Client: My target is a DUF4488 domain-containing protein from Pseudoalteromonas: MKCLVVSLLAFSSFSMANPLLGSWEFVEGKYAVDGGFVTAKAPELTSVKLITGTHFNYITQKNGEFHYAGGGKYVLTNQQFVETFSYGNIPSLLGKTMAFDYKIDGNLWHHSLTENGKLIEAEVWRKIK

The starting binder is this nanobody: QVQLQESGGGLVQPGGSLRLSCAASGTDISMHRMGWYRQAPGKERELVASIYLFDLTKYAESVEGRFTISRDNVKNTLYLQMNSLKPEDTAMYYCRDQDTDSWGQGTQVTVSS

Computed backbone of the complex, before any changes:
């Protein structure tokens, strides 16, 4: 009489790391306009970006005064952060989906948008606790 | 529909000042790439000033230090303050919203003695 041993299937849980989870502070930005680029730097522009498992949010101040806030849901791939605005004080962004290239370099988040081979926006964010 | 309506042009003596306004409707311009362009007779339309996110600005070299672009997000209106005007500033001035690809009809600025 032999007992049948039921093999326990090992389910490997695949956990994808999300390197953007947490809080980030704005360092600098470069933005395309007609005639070239404009730039912004902390501390003249300050912003905190909060990333949860499902949502992005940020609040931005210029010279210590509130400028804008917004947020929504995002999708993260290996190379792109794809945000869709759902709320904020800029009506023209609501419902808009934008796909950004990102790169993590230590505690820095490099975030950029290129269209038709032309740089539109580049930002640097620093991780905070 | 997006509409941009310029006003504030006119005849002014050299060294004088004018303030142009561009009232926007049908869109919120607060986060848009906005600009002023001008076109003198027989010349190509040229960028005068740009404003974008966080009121970051850029100016044509010929107007830097004399002209100031700004906007009032409550009034949804773009401005161009023009000081120390010169005869070579004579042109039709146009408001542009790059994000909606919209232009105003223009307002004439004439600088002559």

What does the site look like?

Consultant: Every structure, gain, loss and neutral effect here is a computational estimate, not a measurement. Numbering is sequential along each chain, with no antibody scheme.

The target's loop residue Asp34 is surrounded by binder Tyr37, Leu47, Ser50, Gln98 and Arg96, which forms a salt bridge with it. CDR2 covers nearby strands, with binder Phe54 against target Tyr31, His67 and Tyr68, and binder Leu56 against target Tyr31 and Val38 to Ala40. In CDR1, Met31 rests on target Tyr68 and Ile90.

Client: What happens with D28W+T57L?

Consultant: It scores below the starting design, which remains the parent sequence, meaning the best so far. Binder Trp28 packs against target Pro91, which aspartate only grazed, while Leu57, like threonine, hardly reaches target Val38. Elsewhere, binder Arg33 and Gln98 lose hydrogen bonds to the target backbone, which may outweigh the new packing.

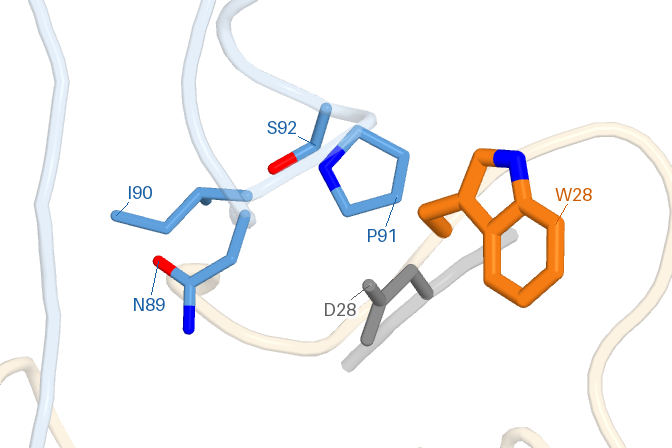
D28W beside target Pro91 and Ser92, with the old side chain gray, the new one orange and target residues blue. Throughout, dashed lines are the polar contacts of just the one model drawn; the text follows the consensus of the predictions, so the two can differ.

Client: How about S50R+L53Q?

Consultant: The pair is predicted to be strongly deleterious. In the parent sequence, Ser50 touches target Val33 and hydrogen-bonds to the Asp34 backbone, while binder Leu53 meets target Tyr31. The variant cannot be placed reliably, so crowding by the long arginine is only a guess.

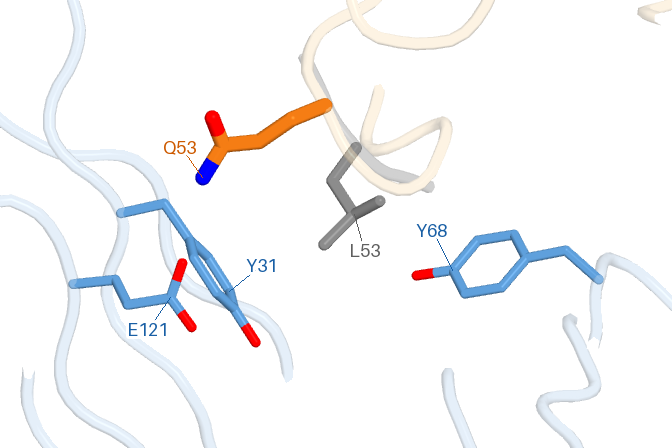
L53Q with target Tyr31, Tyr68 and Glu121.

Client: And M31F+K58R?

Consultant: This is computed to be favorable and becomes the parent sequence. Binder Arg58 keeps lysine's packing against target Gly35 and Gly36 and adds hydrogen bonds to the Gly35 and Phe37 backbone. Arginine's multiple donors suit exposed carbonyls. Binder Phe31 retains methionine's contact with target Ile90 but not Tyr68. The added bonds plausibly help, though neither swap is isolated.

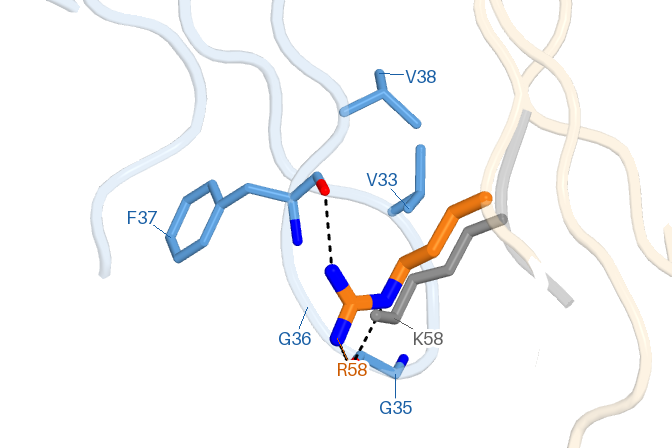
K58R with target Gly35, Gly36 and Phe37.

Client: What does F31Y+L53F do?

Consultant: It is predicted to destabilize the complex. Binder residue 31 shifts from target Ile90 to Leu93 and Lys96, while binder residue 53, lacking a steady partner in the parent sequence, takes over Ile90. Binder Arg33 loses its bond to the target Ala32 backbone. The two rings may compete for one patch.

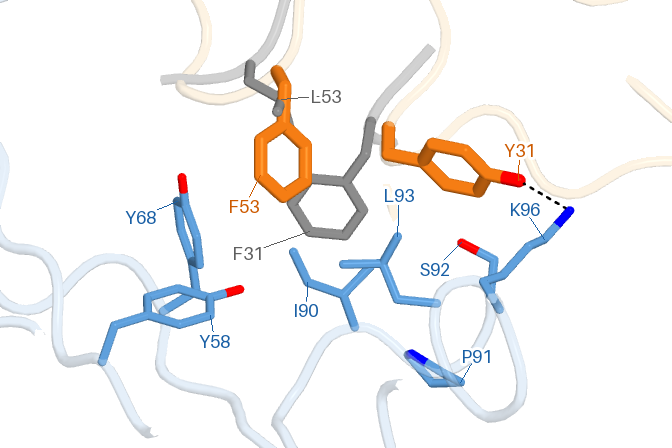
F31Y+L53F with target Ile90, Leu93 and Lys96.

Client: How does L56I+R58Y fare?

Consultant: It scores far below the parent sequence, with no dependable model of the complex. Tyrosine cannot reproduce binder Arg58's array of donors, and isoleucine, branching nearer the backbone, may fit poorly where Leu56 lies on the target strands. Either could be responsible.

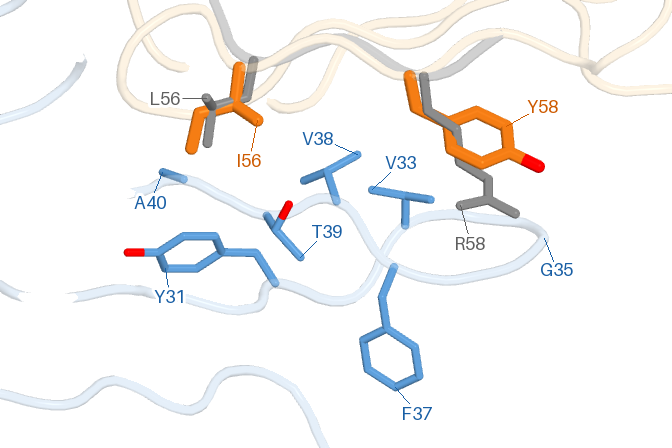
L56I+R58Y with target Tyr31, Gly35 and Phe37 to Ala40.

Client: What about F54Y+R58S?

Consultant: This trial is computed to be unfavorable. Binder Tyr54 keeps most of phenylalanine's packing, dropping target Tyr31, and its backbone gains a bond to target His67. The backbone of binder Asp55 gains one to target Lys62. However, binder Ser58 merely brushes target Val38, and losing arginine's hold on the glycine loop may outweigh those additions.

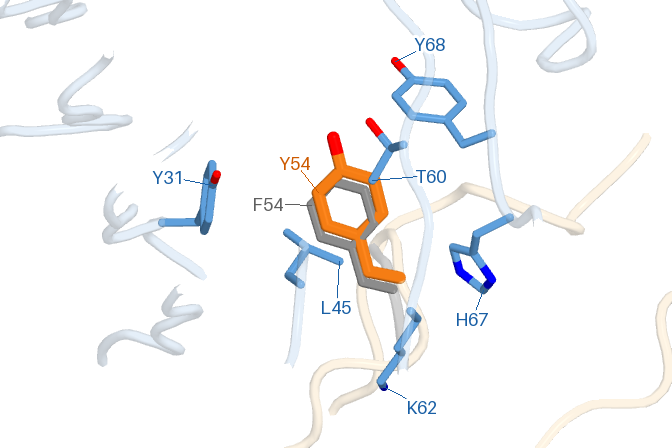
F54Y with target Tyr31, Lys62, His67 and Tyr68.

Client: And F31V+Q98M?

Consultant: Together they are predicted to destabilize the complex severely, and the variant's placement is uncertain. Valine has less reach than binder Phe31 toward target Ile90, and methionine cannot donate the hydrogen bond that binder Gln98 gives the target Asp34 backbone. Both explanations are inferred from the old contacts.

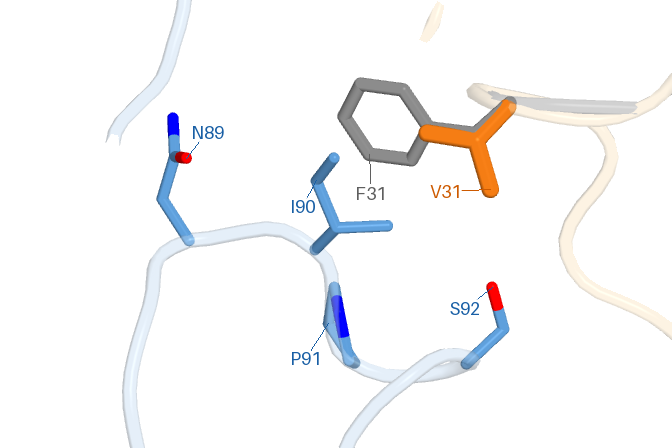
F31V, laid onto the parent sequence's pose, with target Asn89 to Ser92.

Client: What comes of L53G?

Consultant: It is predicted to be beneficial and is carried forward. Neither leucine nor glycine holds a steady target contact here, so the effect appears indirect. Binder Asp28 now packs against target Pro91, and binder Ser30 gains hydrogen bonds with target Ser92. Meanwhile, binder Arg33 and Tyr52 leave target Val33, and binder Phe54 leaves target Leu45. Removing the side chain may let CDR1 settle onto the target helix.

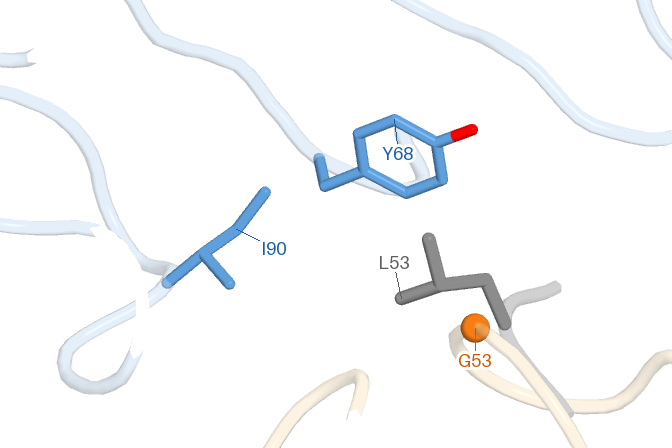
L53G with target Tyr68 and Ile90.

Client: How does F54W+T57A compare?

Consultant: It scores above the parent sequence, and both swaps are kept. Binder Trp54 retains phenylalanine's contacts with target His67 and Tyr68, and its larger ring system also reaches Asn89. Binder Ala57, like threonine, only skims target Val38. The broader aromatic surface is a plausible reason, but the trial cannot separate the swaps.

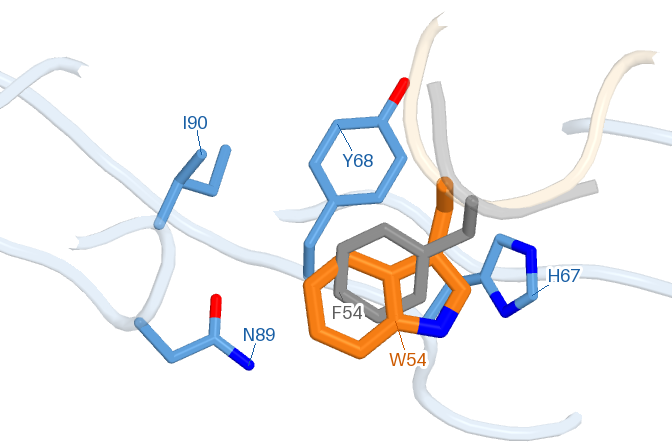
F54W with target His67, Tyr68, Asn89 and Ile90.

Client: What is the result for S30G+R96I?

Consultant: It is computed to be highly unfavorable. Binder Gly30 keeps only its backbone bond to target Ser92, and uncharged Ile96 forfeits the salt bridge to target Asp34. Binder Asp55 also loses its salt bridge with target Lys62. New contacts, including a bridge from binder Arg33 to target Glu115, apparently do not compensate.

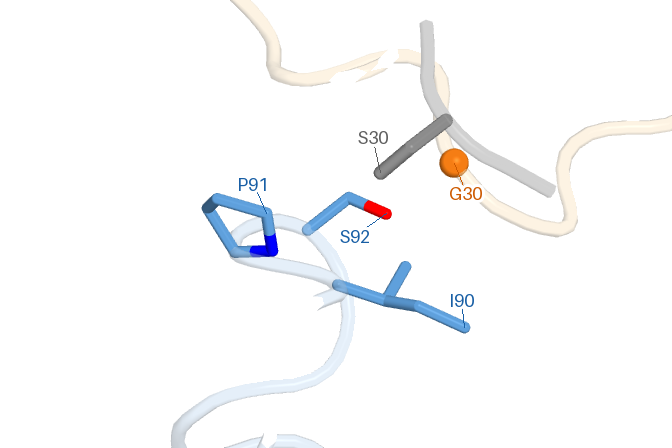
S30G with target Ile90, Pro91 and Ser92.

Client: And for S30Q+S50F?

Consultant: That pair scores far below the parent sequence and yields no trustworthy arrangement. Both binder serines hydrogen-bond to the target backbone, Ser30 at Ser92 and Ser50 at Asp34. Larger side chains may not fit so close to the target, and phenylalanine has no hydroxyl to offer.

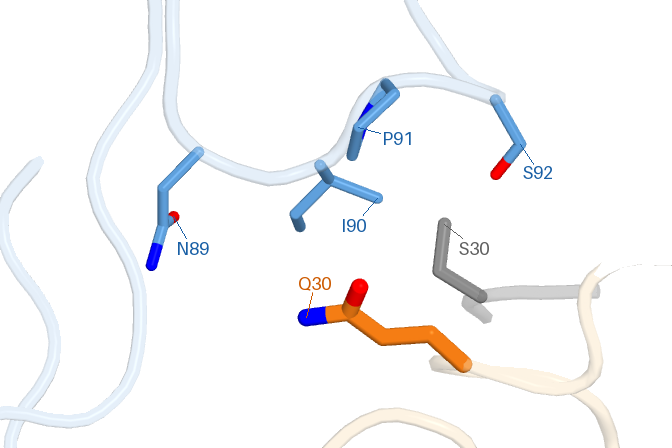
S30Q with target Asn89 to Ser92.

Client: What does R96K do?

Consultant: It is predicted to be about neutral, so Arg96 stays. Lysine preserves the salt bridge with target Asp34, and binder Arg58 picks up a contact with target Val38. This suggests that positive charge matters more here than side-chain shape.

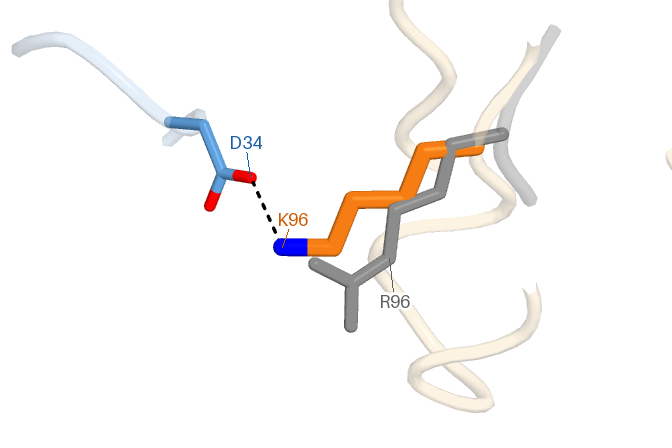
R96K with target Asp34.

Client: How about S30P+W54Y?

Consultant: These swaps are predicted to be strongly deleterious. Proline has neither a hydroxyl nor a backbone NH, and binder residue 30 loses its hydrogen bonds to target Ser92. Binder Tyr54 stays on target His67 and Tyr68, trading Asn89 for Leu45, Thr60 and a backbone bond to Lys62. Binder Asp55 loses its bond to target His67. The missing hydrogen bonds may explain the drop.

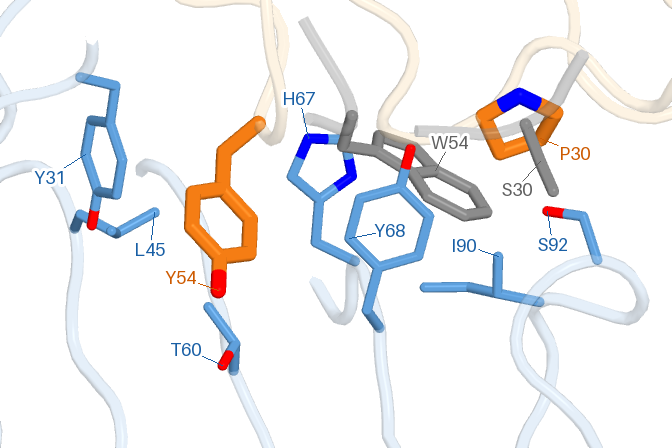
S30P+W54Y with target His67, Tyr68, Ile90 and Ser92.

Client: What happens with S30W+F31M?

Consultant: It scores below the parent sequence. Binder Trp30 exchanges serine's bonds to target Ser92 for packing against Tyr68, Asn89 and Ile90. Binder Met31 keeps target Tyr68 and Ile90 but misses Leu93, and binder Trp54 loses target Asn89. The new packing may only partly repay these losses.

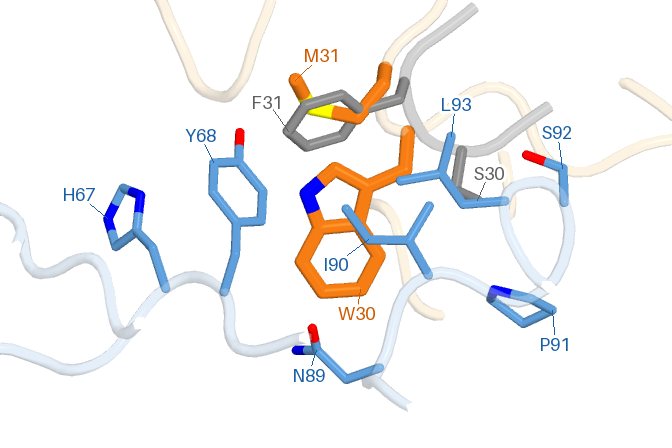
S30W+F31M with target Tyr68 and Asn89 to Leu93.

Client: And W54Q+L56F?

Consultant: This is predicted to destabilize the complex greatly. Binder Gln54 keeps only target His67, giving up Tyr68 and Asn89, while binder Phe56 trades target Thr39 for Leu45. Binder Ser30 and Asp55 lose hydrogen bonds to target Ser92 and His67, respectively. Less aromatic surface at 54, more bulk at 56, or both may unsettle the loops.

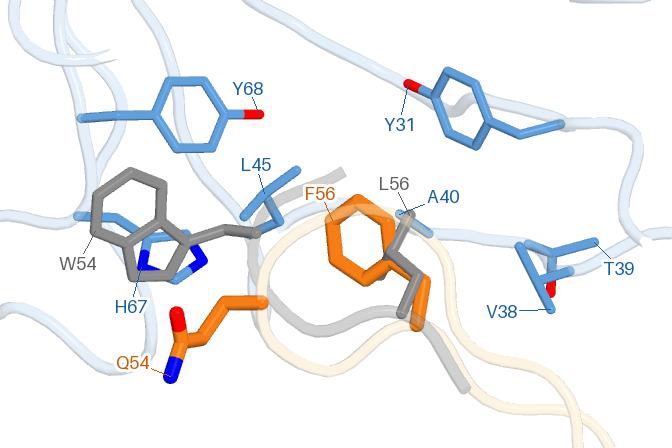
W54Q+L56F with target Tyr31, Val38, Leu45, His67 and Tyr68.

Client: Which design is best overall?

Consultant: The one carrying M31F+L53G+F54W+T57A+K58R. It scores far above the start, with a confidently predicted interface: QVQLQESGGGLVQPGGSLRLSCAASGTDISFHRMGWYRQAPGKERELVASIYGWDLARYAESVEGRFTISRDNVKNTLYLQMNSLKPEDTAMYYCRDQDTDSWGQGTQVTVSS

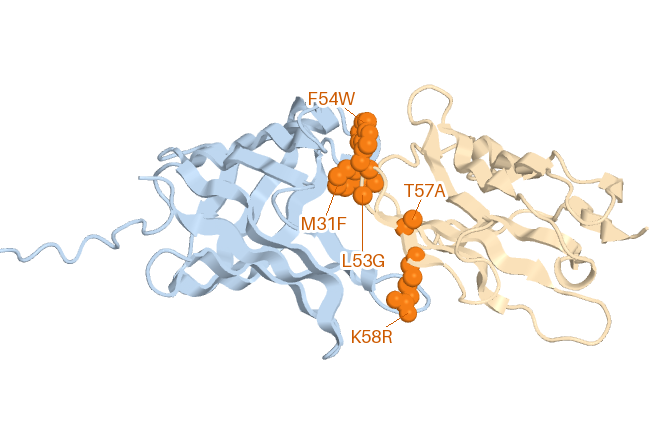
The whole final complex, target pale blue and binder pale orange, with side chains that differ from the start as orange spheres.

Client: So what does this target want from a binder?

Consultant: The predictions favor a positive charge at binder position 96, arginine or lysine, facing target Asp34, supported by hydrogen bonds from binder Tyr37 and Ser50. They favor binder Arg58 along the target's glycine loop, and Ser30 bonding to target Ser92.

For packing, they favor binder Phe31 on target Tyr68, Ile90 and Leu93, binder Trp54 on target His67, Tyr68 and Asn89, and binder Leu56 on target Tyr31 and Val38 to Ala40. Alongside, binder Asp55 pairs with target Lys62, and Gly53 seems to help by making room.

They argue against bulk at binder position 50, replacing Ser30 or Arg58, shrinking the aromatics at 31 and 54, and removing the charge at 96. Only L53G and R96K appear as single swaps, so the other preferences are inferred from paired swaps and modelled contacts.